# Mutating a minibinder against a Campylobacter cache domain-containing protein

The target was a cache domain-containing protein from Campylobacter.

Target sequence: MSVFLLWLFAITKRANHKKYFDFNSELMASSLENERLNALAISILLSKSIKNCYVTQNHEICMNAAKEFIGIIGHIPKYKDVNIHMHNADVISLARSWDDTKFGDNLSGFRYMLNDIKNNMQSLSGIEVGRCGMFIRGISPIFFENKFMGSLEVMLNFSALDDVAKKSLYIKPKYIKCKFTAKFTEI

Starting binder sequence: LSKHPKKVRVKYKNPKGEVLIELEIPNQLPLSDPEDLAFFEKAFDNLRKFLDRALGIKGTNEITDVK

The two are predicted to dock like this:
Amino acid sequence: MSVFLLWLFAITKRANHKKYFDFNSELMASSLENERLNALAISILLSKSIKNCYVTQNHEICMNAAKEFIGIIGHIPKYKDVNIHMHNADVISLARSWDDTKFGDNLSGFRYMLNDIKNNMQSLSGIEVGRCGMFIRGISPIFFENKFMGSLEVMLNFSALDDVAKKSLYIKPKYIKCKFTAKFTEI
Amino acid sequence: LSKHPKKVRVKYKNPKGEVLIELEIPNQLPLSDPEDLAFFEKAFDNLRKFLDRALGIKGTNEITDVK
């Protein structure tokens, strides 16, 4: 019997009051999953529309492309704070949309999601924690002439869920099992 | 919690200790480094505050290694 089914069984034996907590927690978990999929989808679409940054390996070109993408995505209000990070094939930072002065550092010692992309050449998504905090991330490989050139990372802030949180003001949420990982996700 | 977990599991609990949300989160931070431990603690405290606001409660995080 799955852990989820056991959990639902326990809730049924408690008061109806506890059912509302479980519903709110399930709604939040579903909303987190939706944002993960949105981050993944955005990264895939952007990865098909960018080459010059990765071909040139030029920070200024990469930074200008990242700012253009931010402007396009930011027309959706909940994504006005989206961040983009671009990395080359050696897992070295090309551009950070939030800090024009920080690039050129080697990320392979600690960005395990990026190492996974380098090894498997497939998009992935999840929540990853680092020095800048936590973001819901979608990451896609970049190819030019069938050669792996690096990766493009879309970072969604948890504030993108603020509308769901306001709408989810329930009297009695319960818990739900919710999993976000660095992942070889089936879409 | 090990000194450099590659991935952690966070269980967000209500005041009664019941697990409401469970996440597996890849981790960039070597927890043996005091500055990186501070970044880690801050990030999970911010996650807790977000979940507190979203669910209208005052919860706690339990964080363990994922093997």

Every structure and outcome here reflects a computational prediction of the interface, not a laboratory measurement.

## Trial 1: Q28L/L51M

The binder with Q28L/L51M was predicted to be far weaker than the working design (the best so far, initially the starting binder). Binder loop residue Q28 had nestled against target F110, R111 and E128–G130, hydrogen-bonding to E128 and, through its backbone, to V129. Helix residue L51 had only grazed target M28. The variant had no reliable pose. Leucine lacks glutamine's side-chain amide, a plausible cost, although the mutations were not tested separately.

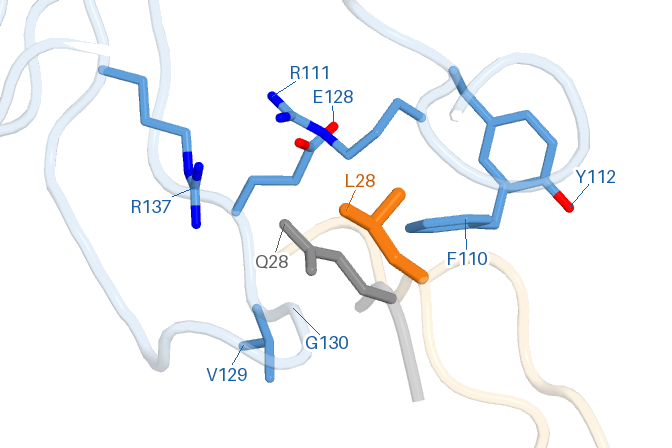
Q28L near target F110, R111, E128 and V129, with the old side chain gray, the new one orange and target residues blue. Dashes in these pictures mark polar contacts in a single prediction; the discussion ignores those that don't recur across predictions.

## Trial 2: K6N/L23N

With K6N/L23N included, the binder was expected to greatly underperform the working design. Binder K6 had rested on target Y112, while L23, in the second strand, had brushed target I127. Asparagine is short and polar, so it may have replaced neither lysine's long aliphatic stem nor leucine's hydrophobic surface. No dependable complex emerged.

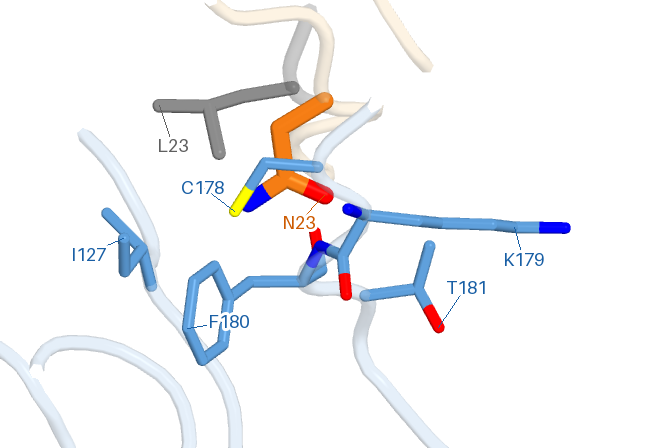
L23N, overlaid on the earlier pose, near target I127 and C178–T181.

## Trial 3: L47M/F50M

L47M/F50M brought a steep decline in predicted affinity from the working design. On the binder helix, L47 had contacted target M134 and F158, and F50 had covered target M28, F158 and L161. The variant could not be placed with confidence. Methionine is hydrophobic but flexible, which suggested that this patch needed a defined shape as well as nonpolar character.

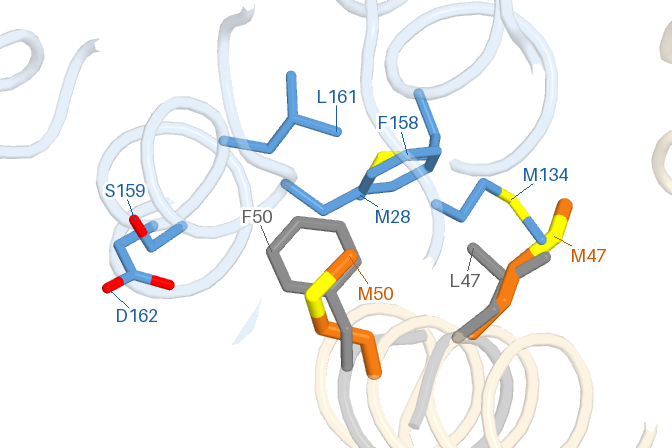
L47M/F50M among target M28, M134, F158 and L161.

## Trial 4: A43I/L51Y

Carrying A43I/L51Y, the binder was impaired in modelled binding relative to the working design. Binder A43 had sat against target G133 and M134, and L51 at the fringe of target M28. Both replacements added bulk and may have crowded the helix away from the target, but the pose was too uncertain to confirm this.

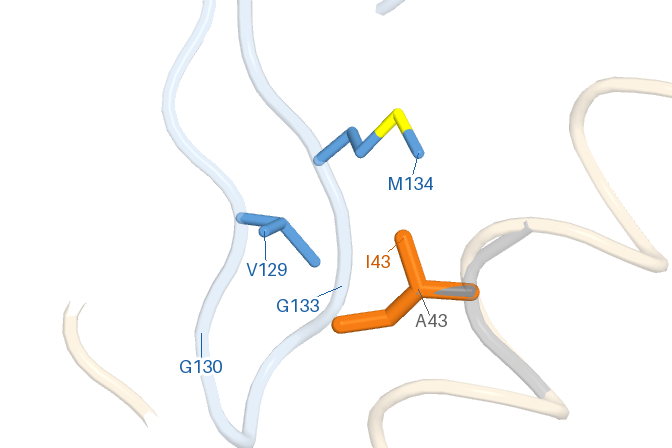
A43I, overlaid on the earlier pose, beside target V129, G130, G133 and M134.

## Trial 5: A43I/L47Q

A43I/L47Q was predicted to leave the binder holding the target less tightly than the working design, with no convincing pose. Branched isoleucine again replaced the small alanine facing target G133 and M134, while a polar amide replaced the leucine lying on target M134 and F158. Either crowding or a poorly satisfied amide could have been responsible.

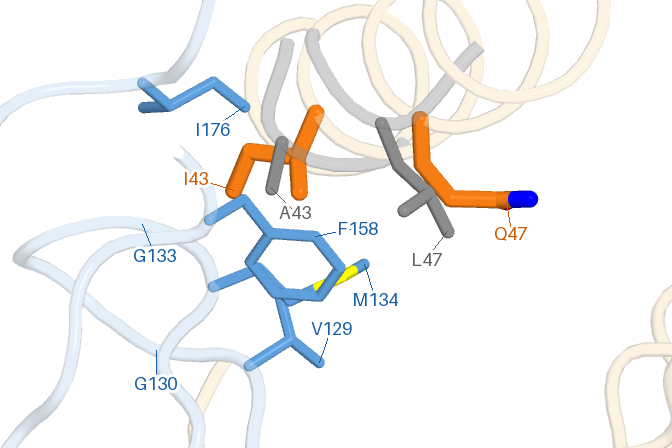
A43I/L47Q near target G133, M134 and F158.

## Trial 6: L29Y/R53H

The L29Y/R53H binder was computed to be much weaker than the working design. Binder loop residue L29 had leaned on target G130 and R131, and helix residue R53 had formed a salt bridge with target D162. Histidine, shorter and mostly neutral, would replace that bridge poorly, and tyrosine may have been too large for the loop. The model found no settled arrangement to distinguish these explanations.

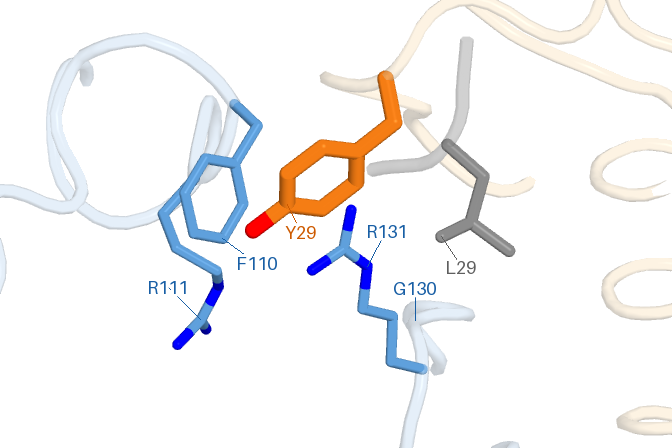
L29Y, overlaid on the earlier pose, near target F110, R111, G130 and R131.

## Trial 7: L47F/F50Y

With L47F/F50Y, the binder was expected to track the working design closely, and the pair was not kept. The pose shifted, but binder F47 retained leucine's contacts with target M134 and F158. Binder Y50 still met target M28 and L161, although it lost F158. Aromatic rings apparently preserved enough hydrophobic packing where the methionine pair had not.

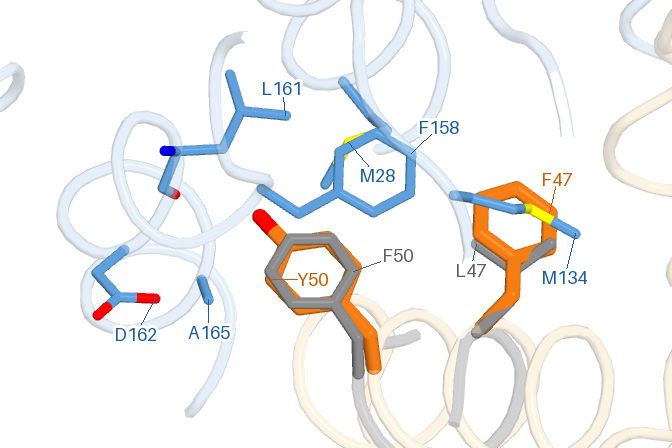
L47F/F50Y against target M28, M134, F158 and L161.

## Trial 8: L20V/E24A

L20V/E24A caused a large drop in predicted affinity from the working design and left the pose unresolved. In the binder's second strand, L20 had only skimmed target S25, and E24 had no persistent target partner. These sparse contacts did not explain the loss; an effect on the binder's own fold was possible.

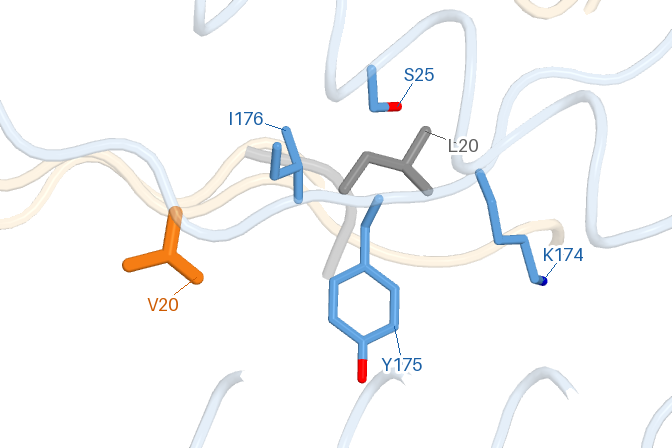
L20V, overlaid on the earlier pose, near target S25 and K174–I176.

## Trial 9: K6S/E18K

Carrying K6S/E18K, the binder was severely impaired in computed binding relative to the working design and had no trustworthy pose. Serine removed most of the side chain that had lain on target Y112. Binder loop residue E18 had formed a salt bridge with target K18, so the charge reversal may also have turned attraction into repulsion.

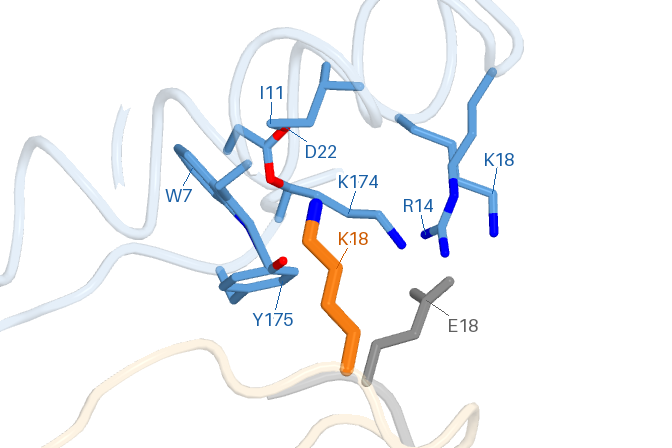
Binder mutation E18K, overlaid on the earlier pose, near target R14, K18 and D22.

## Trial 10: K42E/N46D

K42E/N46D was predicted to leave the binder gripping the target far more tightly, and this variant became the working design. Neither K42 nor N46, about a turn apart on the binder helix, had made lasting target contact. In a shifted pose, E42 and D46 both formed salt bridges with target loop residue K174, and D46 also packed against it. Charge complementarity probably helped, although neither mutation could be credited alone.

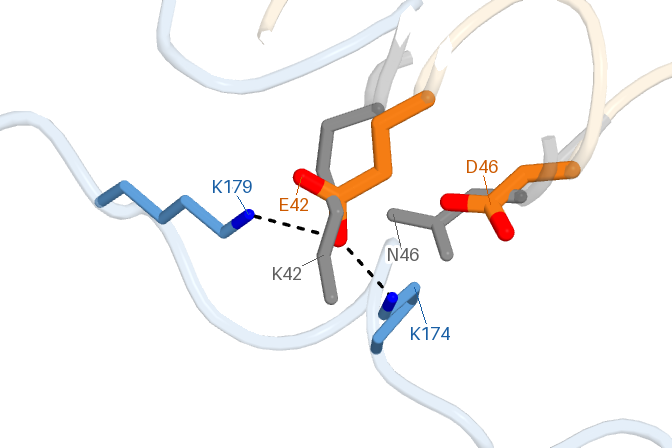
K42E/N46D with target K174 and K179.

## Trial 11: F44I/F50Y

The binder with F44I/F50Y was predicted to be far weaker than the new working design, and its placement was uncertain. Binder helix residue F44 had packed against target strand residues V129 and M134, and F50 against target M28, F158 and L161. Because Y50 had been tolerated in trial 7, suspicion fell on losing the ring at 44. That earlier variant, however, included F47 and lacked the acidic pair.

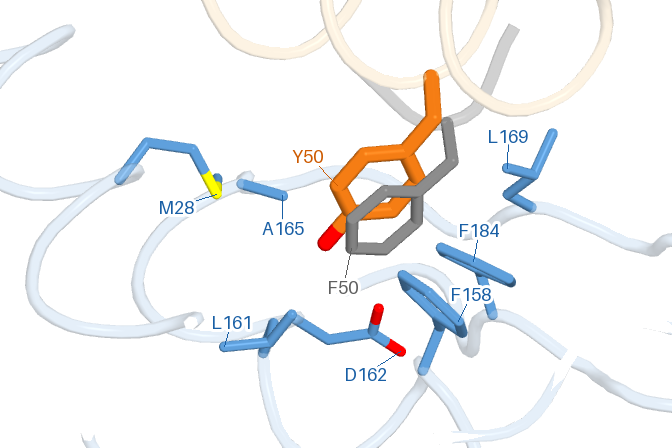
F50Y near target M28, F158, L161 and D162.

## Trial 12: L29N/E35D

With L29N/E35D included, the binder was expected to roughly match the working design, which was retained. Binder residue 29 left target G130 and R131 and only grazed E186. Helix residue 35 traded a salt bridge with target K183 for a glancing contact with K179.

In the shifted pose, binder Q28 gained hydrogen bonds to the backbone of target F110 and V129, as did binder D36 to that of F184. These may have offset the losses, which included binder K6 leaving target Y112 and binder I25 leaving target E128 and V129.

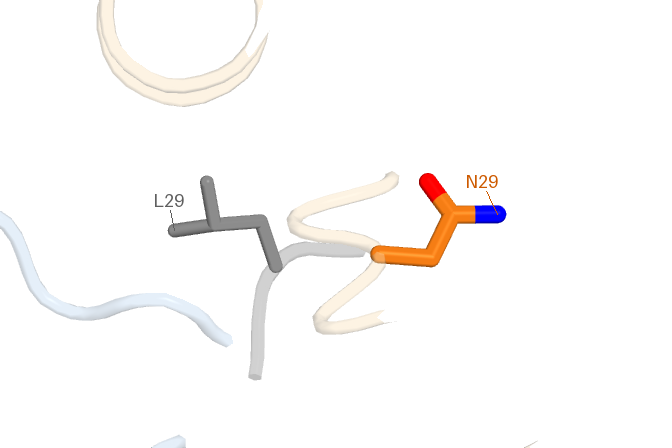
L29N, with the old binder overlaid on the new pose and no target residue close enough to draw.

## Trial 13: K6R/F50W

K6R/F50W produced a sharp decline in modelled affinity from the working design. Yet binder R6 still lay on target Y112, and W50 still contacted target M28, F158 and L161. Binder L20 did lose its packing against target S25. The larger indole may have disturbed the fit, but the contacts alone did not account for so large a change.

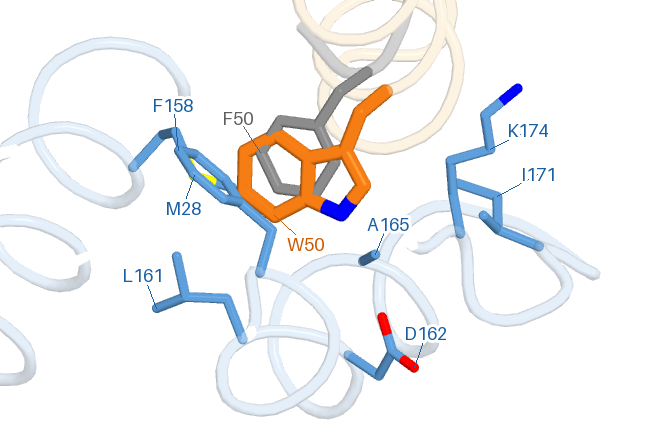
F50W among target M28, F158, L161 and I171.

## Trial 14: L20Q/F50L

Carrying L20Q/F50L, the binder was heavily impaired in predicted binding relative to the working design, and no well-defined complex formed. Binder L20, by now packed against target S25, became polar. Leucine at 50 offered less surface to target M28, F158 and L161. As with methionine, losing the ring may have mattered, though the partner mutation prevented a firm conclusion.

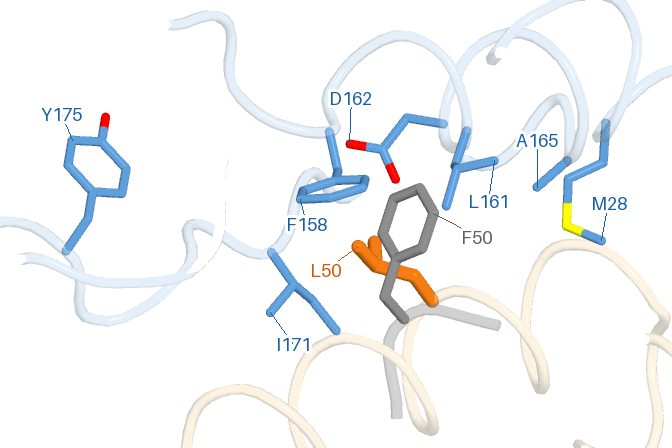
F50L near target M28, F158 and L161.

## Trial 15: P26Y/F39A

P26Y/F39A was predicted to leave the binder attached far more tightly, and this variant became the working design. In the binder's second strand, Y26 kept proline's packing on target M113 and E128 and its backbone hydrogen bond with V129, while adding a backbone bond with target I127. Proline lacks an amide hydrogen, so replacing it plausibly extended the pairing between binder and target strands.

On the helix, A39 retained only a trace of phenylalanine's contact with target R131, and elsewhere binder L23 gained packing on target L32. The mutations' separate contributions remained unknown.

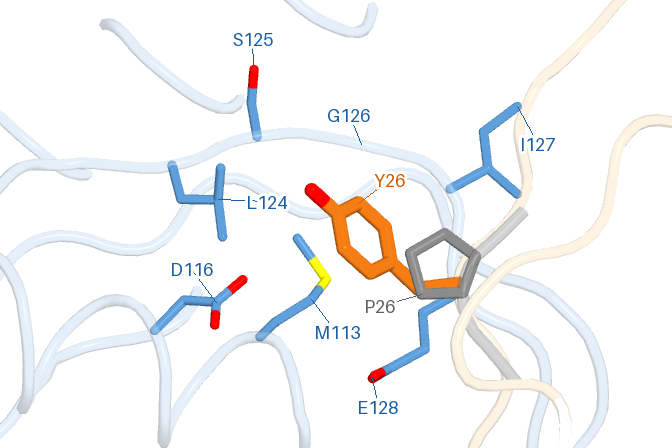
P26Y beside target M113 and the L124–E128 segment.

## Trial 16: K6Y/D46L

The K6Y/D46L binder was computed to be weaker than the working design and was not kept. Binder Y6 stayed on target Y112, whereas residue 46 moved from target I171 to P173. In the altered pose, binder Y26 reached target Y112, and binder Q28 hydrogen-bonded to the backbone of target S108 and Y112. However, binder I25 lost target E128 and V129, and binder N27 lost V129. Looser packing along the target strand may have outweighed the gains.

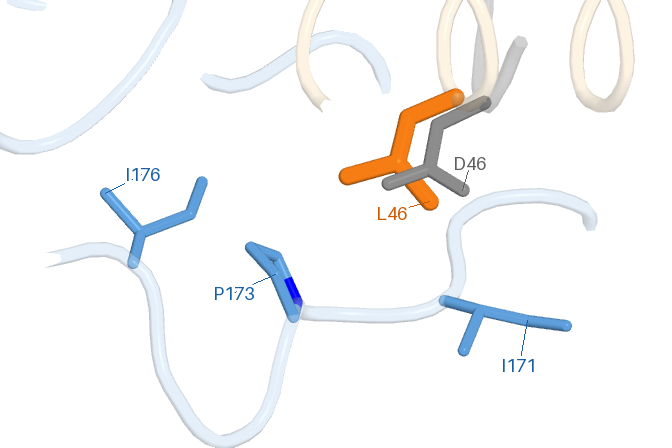
D46L near target I171, P173 and I176.

## The final design: P26Y/F39A/K42E/N46D

The best design combined the mutations of trials 10 and 15. Its interface was modelled confidently, and its predicted binding far exceeded that of the starting binder.

Final binder sequence: LSKHPKKVRVKYKNPKGEVLIELEIYNQLPLSDPEDLAAFEEAFDDLRKFLDRALGIKGTNEITDVK

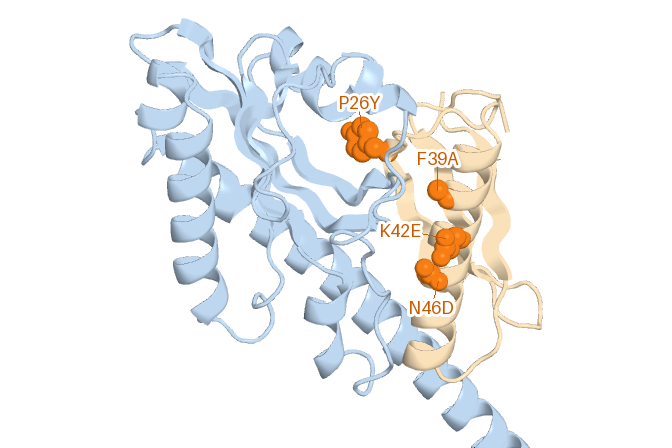
The final complex, with the target pale blue, the binder pale orange and side chains that differ from the start as orange spheres.

## What the predictions favored at this target

The predictions favored a binder strand paired with target I127–V129, with hydrophobic I25, tyrosine in place of proline at 26, and polar Q28 bonding to target E128. On the binder helix, they favored small A43, aromatic F44 and hydrophobic leucine or phenylalanine at 47 against target M134. Binder F50 covered target M28, F158, L161, A165 and I171; its only tolerated replacement was tyrosine, and only alongside F47.

At the edges, the favored design kept binder K6 on target Y112 and binder D36 paired with target R131, while alanine sufficed at 39. Acidic residues at binder 42 and 46 were favored together, although their salt bridges with target K174 were not seen in the final model.

Changes to avoid included added bulk at binder 43, methionine or glutamine at 47, nonaromatic residues or tryptophan at 50, and charge reversal opposite target K18. Variants altering binder K6, L20 or L51 also consistently fared worse. Because every mutation was tested with a partner, these preferences remained inferences from pairs.